Researcher: The target is a carboxymuconolactone decarboxylase-like domain-containing protein from a Nitrospinota bacterium.

Target sequence: MNFMRGAAINGWKIFLFSRFSWRESTMADDFFEPAIRSQNLRHGEGHGERVFSRLNEFDPDFSMLMQRFVWGGLYSREVLPQKVRELCSIAALCVTGKLSQLRSHFSAARKLGVDDKEIMEVIFQMAVYGGAPVVLEGLKVFEEWLASSEIQTETGEEKE

Starting minibinder: ELSEKDRERERLLRALVREYQASGGASPAQLEAAVERFRRIIRLARARGRDSDAEEERRRRAR

The two are predicted to dock like this:
């Protein structure tokens, strides 16, 4: 039985409950390929497959939730250009103080073609919502990321 | 050298941090550290060759 056959009920719980038996239908799911492609677009070839494989070992339900809802259901949507979607993520993480996740989103934004000065512009704009502390902390993480990326570029690998 | 847009950003950063200092939130050393960090960010961004202006110029020449 496949609970994922698109019950049109607006509900996070229905989606989670439906994936309880997803293992046998995972590769036929309409969300899986877009989810993998969205992750690879942001993080490089093979990344989505590795994340799926690793998370699947720990918690298959959570792994499928990440693939279906986050990547396949939200991040793959084209209503917003992908680079704009990443800028929105950076703004949210910066103003909420979730700074540990900023670096991976800076890297994803760059891979999607976001200019470094566009990222800086977003960080400055967060002064409107969080004042100087948000901007100062965002710039600190941004500088550290730029410096780390320069080291990785010289060695031919990008650190994440 | 800073572009005009980057000089504007530095002026805004200085104004932001000075207001924060006036409320007791940052020291004079923190102001200068923030400006130094900003200038390092600009330097790093230019050195990577990922500045959109530099990339666009390279593409025009390649045609």

Modeller: All structures and outcomes here are computed, and none has been checked by experiment.

Researcher: What does L16E+F38M+I41F do to the starting binder?

Modeller: It gives a large predicted loss. Binder Leu16, on helix 1, lies against target Ala127, Ala132 and Val135. On helix 2, Phe38 meets target Met120 and Phe124, while Ile41 meets target Leu139, Phe142, Glu143 and Leu146. The mutant has no reliable placement. A charge and altered shapes could all disturb this mostly hydrophobic surface, so no single substitution can be blamed.

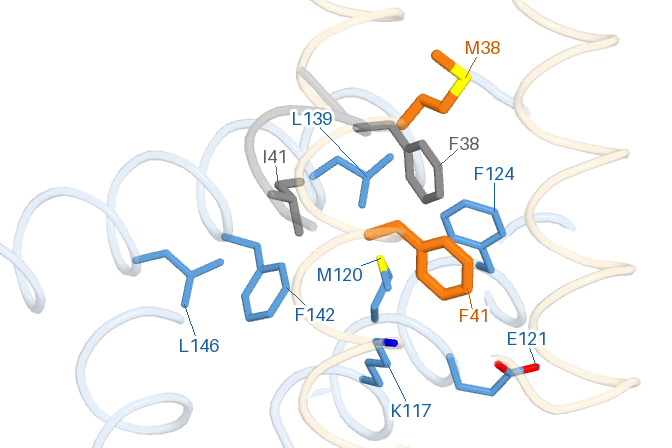
I41F and F38M near target Met120, Phe124, Leu139 and Phe142, with the mutant overlaid on the earlier pose, old side chains gray, new ones orange and target residues blue. In every panel, a dashed line is a polar contact in that particular model; the text goes by what most predictions agree on, which may be fewer bonds.

Researcher: And R37K, on helix 2?

Modeller: That is a predicted loss. Binder Arg37 runs along target Leu139 and Lys140 and forms a salt bridge with Glu143. Lysine keeps the charge, yet the binding position becomes uncertain. Arginine's longer reach and broad guanidinium group may be what matter.

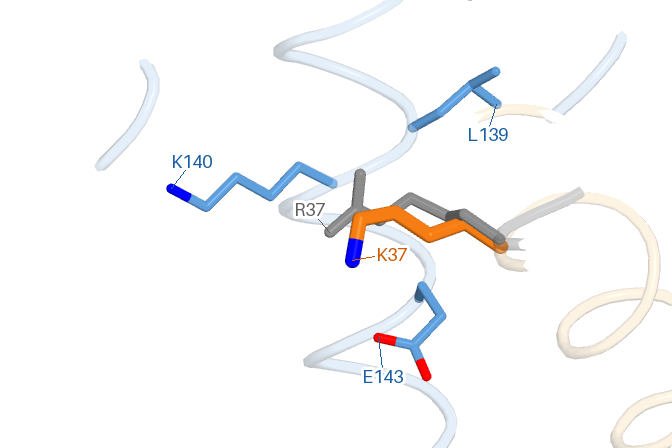
R37K beside target Leu139, Lys140 and Glu143.

Researcher: What about I41L by itself?

Modeller: A predicted loss follows, with no dependable pose. Leucine is as large and hydrophobic as isoleucine but branches farther from the backbone. I infer that the site around target Leu139, Phe142 and Leu146 is selective for shape. The starting binder remains the working design.

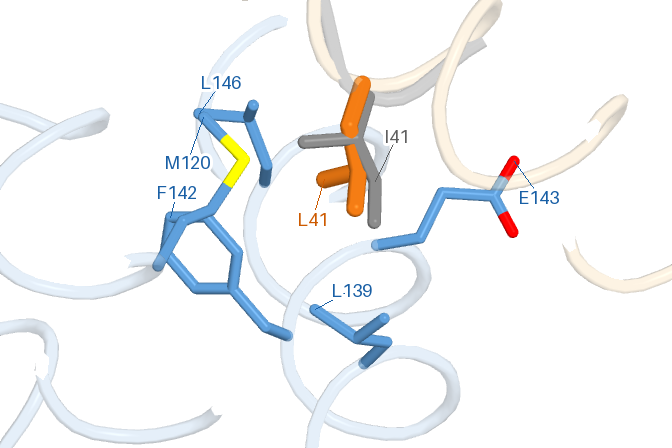
I41L among target Met120, Leu139, Phe142, Glu143 and Leu146.

Researcher: How does E4R+L12F+R18E fare, all on helix 1?

Modeller: This mutant brings a predicted gain and becomes the working design. Binder Leu12 has no consistent contact with the target, whereas Phe12 rests against target Phe124. Positions 4 and 18 make no lasting contact before or after. The new aromatic pairing is a plausible explanation, but the accompanying charge changes could also contribute.

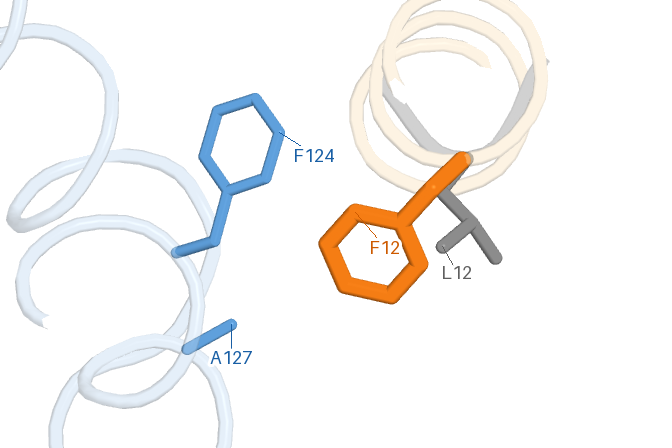
L12F near target Phe124 and Ala127.

Researcher: What happens with R9F+L44R+R50V?

Modeller: The predicted loss is large. Binder Arg9, on helix 1, lies against target Lys117, Met120 and Phe124 and pairs with Glu121. Binder Leu44, on helix 2, covers target Leu146 and Ala147, and loop residue Arg50 only grazes target Asp115. The mutant cannot be placed with confidence. Removing a salt bridge or putting a charge on a hydrophobic patch could each hurt, but their effects are not separated here.

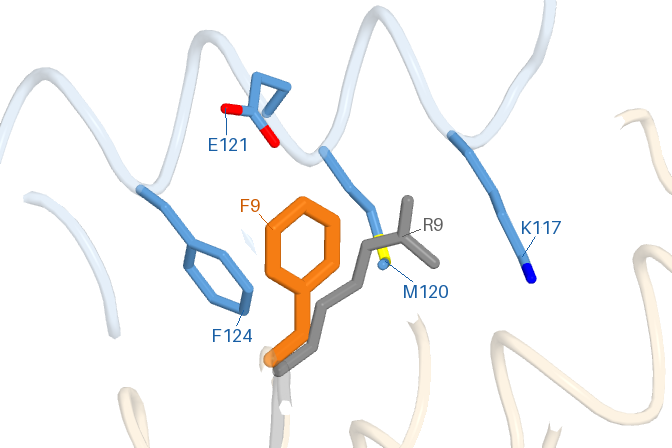
R9F near target Lys117, Met120, Glu121 and Phe124.

Researcher: Take I42R, on helix 2.

Modeller: It produces a large predicted loss. Binder Ile42 sits against target Met120 and Lys117, and with arginine there is no convincing pose. A long, positive side chain probably suits neither the nonpolar methionine nor the like-charged lysine.

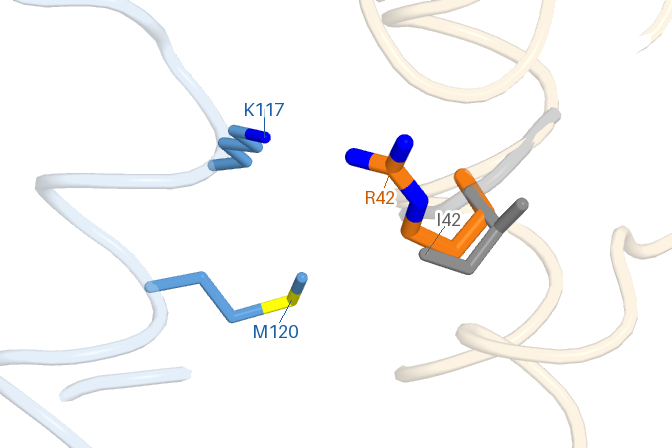
I42R beside target Lys117 and Met120.

Researcher: What does reversing a charge with R9E do?

Modeller: The result is a predicted loss. Binder Arg9 is close to the like charge of target Lys117, but it also pairs with target Glu121. Glu9 turns that pairing into a likely repulsion and, of the old packing, keeps only target Phe124. Target Lys117 also loses its contact with binder Ile42 and its salt bridges to binder Asp51 and Asp53, so the disturbance seems to spread.

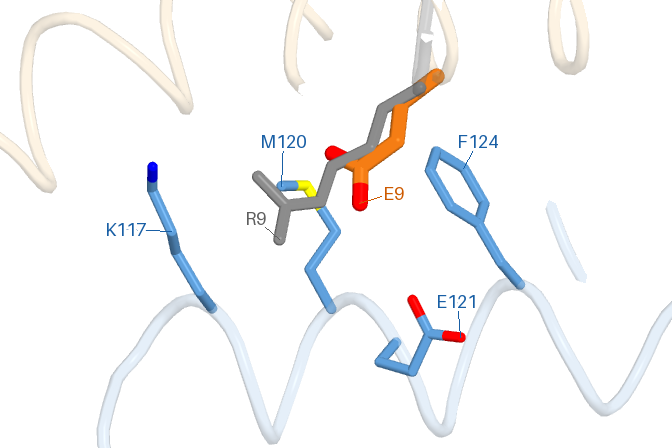
R9E with target Lys117, Met120, Glu121 and Phe124.

Researcher: And an aromatic substitution, R37W?

Modeller: A large predicted loss, and the model settles on no clear arrangement. Tryptophan offers surface for target Leu139 but cannot form the salt bridge to target Glu143. Since lysine also falls short, this position seems to need arginine's combination of charge, length and shape.

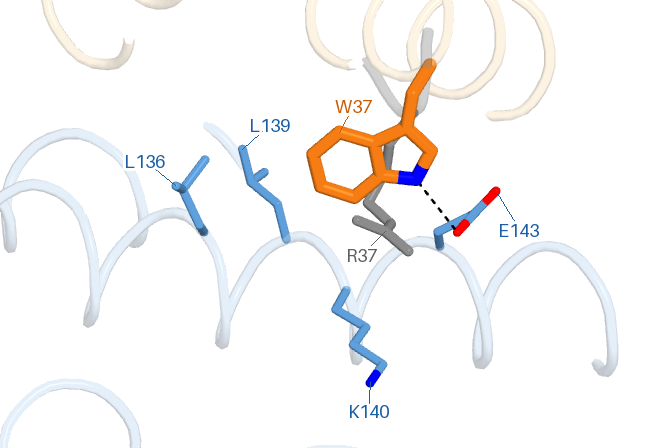
R37W near target Leu136, Leu139, Lys140 and Glu143.

Researcher: How about R40N, one turn along the helix?

Modeller: The prediction is essentially unchanged, and the working design keeps Arg40. That binder residue lies against target Glu143 and forms a salt bridge with it, while Asn40 makes a hydrogen bond to the same glutamate. A neutral polar partner appears sufficient here, perhaps because binder Arg37 already supplies a positive charge.

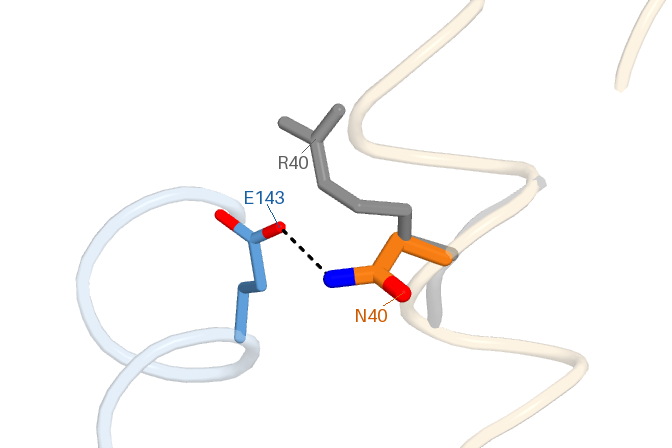
R40N beside target Glu143.

Researcher: What comes of R48Q, toward the end of helix 2?

Modeller: It earns a predicted gain and joins the working design. Binder Arg48 holds a positive charge close to target Arg110. Neutral Gln48 instead hydrogen-bonds to that arginine and to the backbone of target Leu146, so repulsion plausibly gives way to attraction. Binder Arg50 also comes to rest against target Arg110. The gain comes even though binder Arg9 loses target Met120 and its salt bridge to Glu121, and binder Ile42 loses target Lys117.

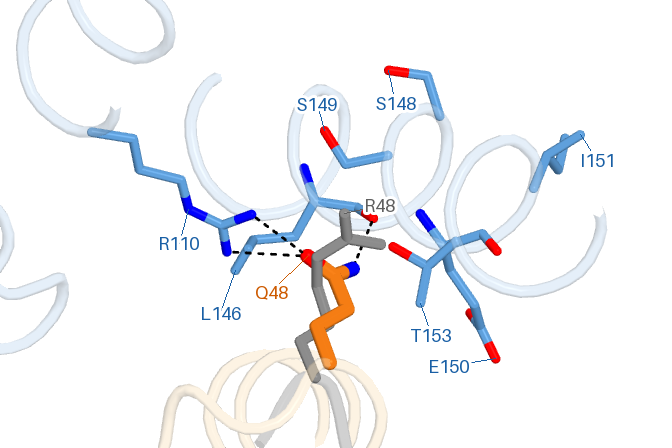
R48Q near target Arg110, Leu146 and the stretch from Ser148 to Ile151.

Researcher: What is the effect of V17R, on helix 1?

Modeller: The model predicts a large loss. Binder Val17 only brushes target Leu136, yet the mutant has no trustworthy pose. So light a contact does not explain the size of the effect, although a bulky, charged residue may fit poorly beside the leucine.

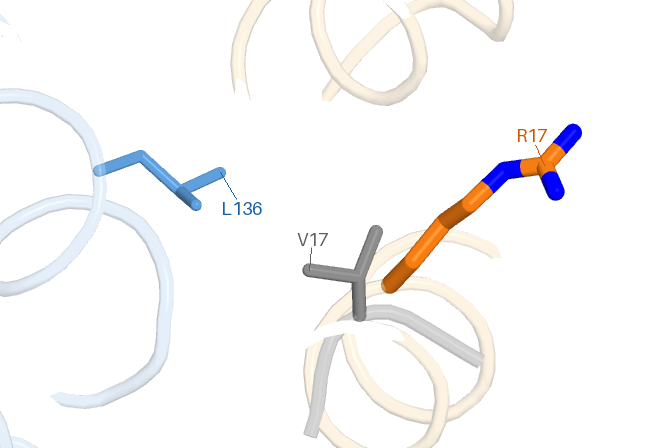
V17R beside target Leu136.

Researcher: And R9F, this time alone?

Modeller: On its own it causes a large predicted loss. In the working design, binder Arg9 lies against target Lys117 and Phe124. Phe9 keeps Phe124 but trades Lys117 for target Glu121, placing a nonpolar ring against an acid. The salt bridge is already absent, so its removal cannot be the cause. Both glutamate and phenylalanine give up the packing against Lys117, which suggests that arginine's long, flexible chain matters.

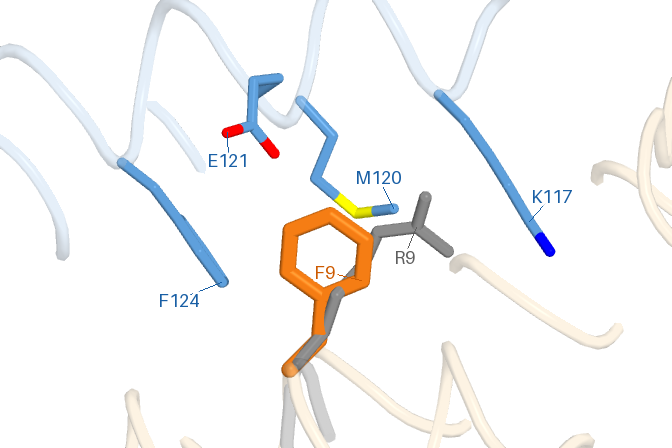
R9F alongside target Lys117, Met120, Glu121 and Phe124.

Researcher: Where does L13K, on helix 1, leave things?

Modeller: At a large predicted loss. Binder Leu13 makes a hydrophobic contact with target Leu139, and the lysine mutant has no well-defined placement. Taking a charged amine out of water and into such nonpolar surroundings is probably costly.

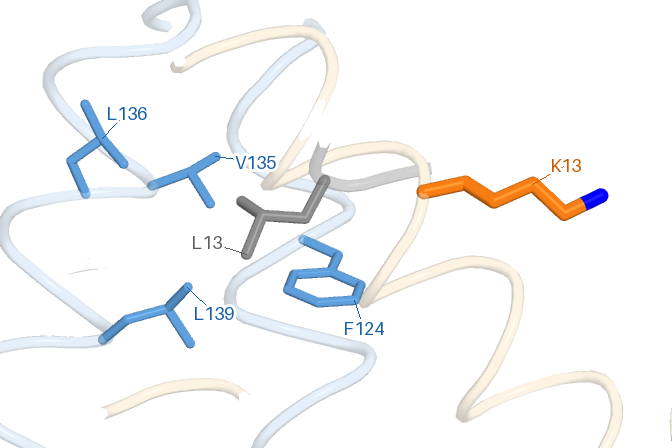
L13K near target Phe124, Val135, Leu136 and Leu139, with the mutant overlaid on the earlier pose.

Researcher: What about D51P, in the loop after helix 2?

Modeller: That substitution leads to a large predicted loss. Binder Asp51 forms a salt bridge with target Lys117, while Pro51 makes no stable contact. Its binder neighbours let go too: Arg50 leaves target Arg110, and Ser52 loses its hydrogen bond to target Asp115. Binder Arg9 regains its salt bridge to target Glu121, but that does not compensate. Proline removes the charge and restricts the backbone, which may reshape the loop.

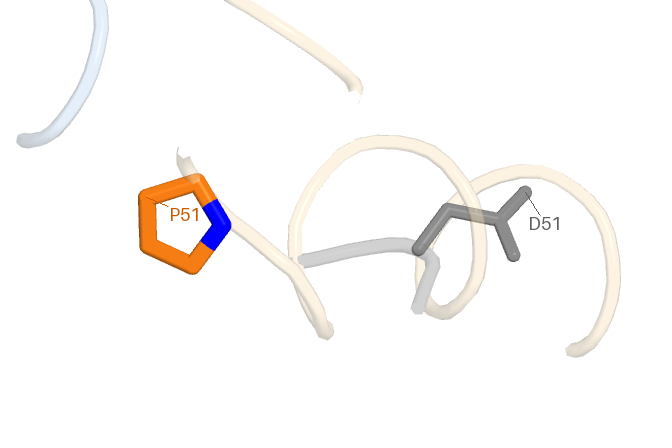
D51P, with the earlier binder overlaid on the new pose and no target residue near enough to be drawn.

Researcher: How does A45I, on helix 2, turn out?

Modeller: It yields a predicted gain and is carried into the working design. Binder Ala45 scarcely reaches target Asp116, whereas Ile45 fits against Asp116, Lys117 and Leu146. The larger side chain probably fills spare room between the leucine and the nonpolar portions of those charged residues. Binder Ile42 loses its contact with target Met120, but the balance is favorable.

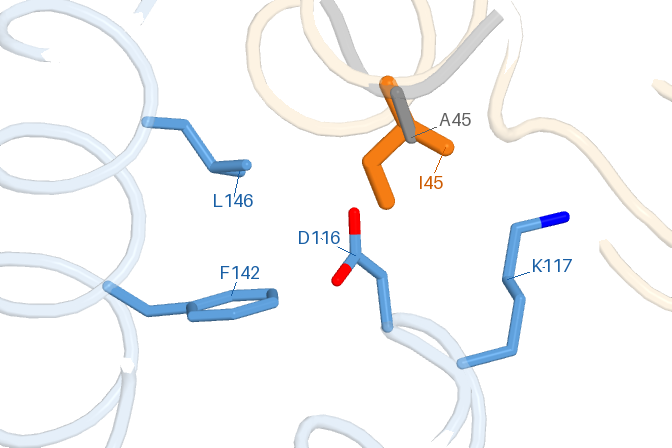
A45I among target Asp116, Lys117, Phe142 and Leu146.

Researcher: And Y20I, on helix 1?

Modeller: There the predicted loss is large. Binder Tyr20 spans target Ala132 and Pro133, while Ile20 reaches only Ala132. Aromatic rings often stack well against proline, and the shorter isoleucine apparently cannot replace that flat surface.

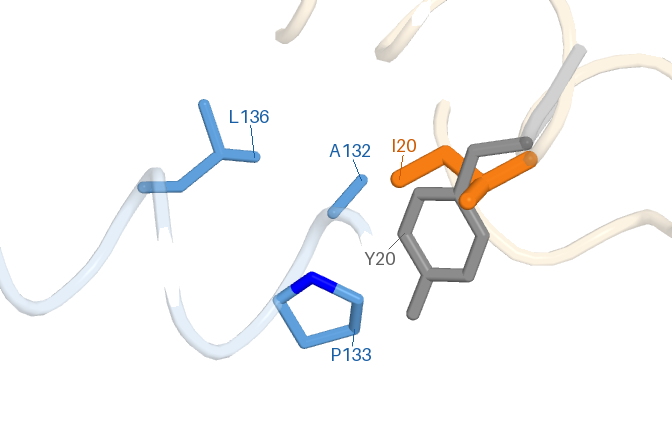
Y20I near target Ala132, Pro133 and Leu136.

Researcher: Which design is best overall?

Modeller: The one carrying E4R+L12F+R18E+A45I+R48Q. It shows a large predicted gain over the start, and its interface is modelled with confidence.

Its sequence is: ELSRKDRERERFLRALVEEYQASGGASPAQLEAAVERFRRIIRLIRAQGRDSDAEEERRRRAR

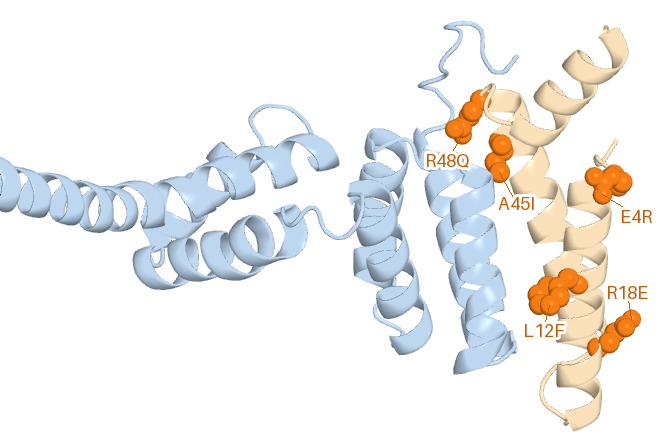
The whole final complex, with the target pale blue, the binder pale orange and side chains that differ from the start as orange spheres.

Researcher: So what does this target want from a binder?

Modeller: The predictions favor a closely fitted hydrophobic centre. On the binder, that means Leu13 and Ile41 against target Leu139, Tyr20 over target Pro133, and Ile45 reaching target Leu146. Binder Phe12, Leu16, Phe38 and Leu44 add nonpolar contacts around target Phe124, Val135 and Leu146, though their individual contributions are not isolated.

Around that centre, the predictions favor specific polar partners: arginine at binder position 37 for target Glu143, arginine at 9 alongside target Lys117 and Phe124, aspartate at 51 for Lys117, and neutral glutamine at 48 for target Arg110. Binder position 40 is more forgiving, taking arginine or asparagine.

They argue against positive charges at binder positions 13, 17 and 42, proline at loop position 51, and shrinking the aromatic residue at 20. Even conservative substitutions need care, since I41L and R37K both bring predicted losses.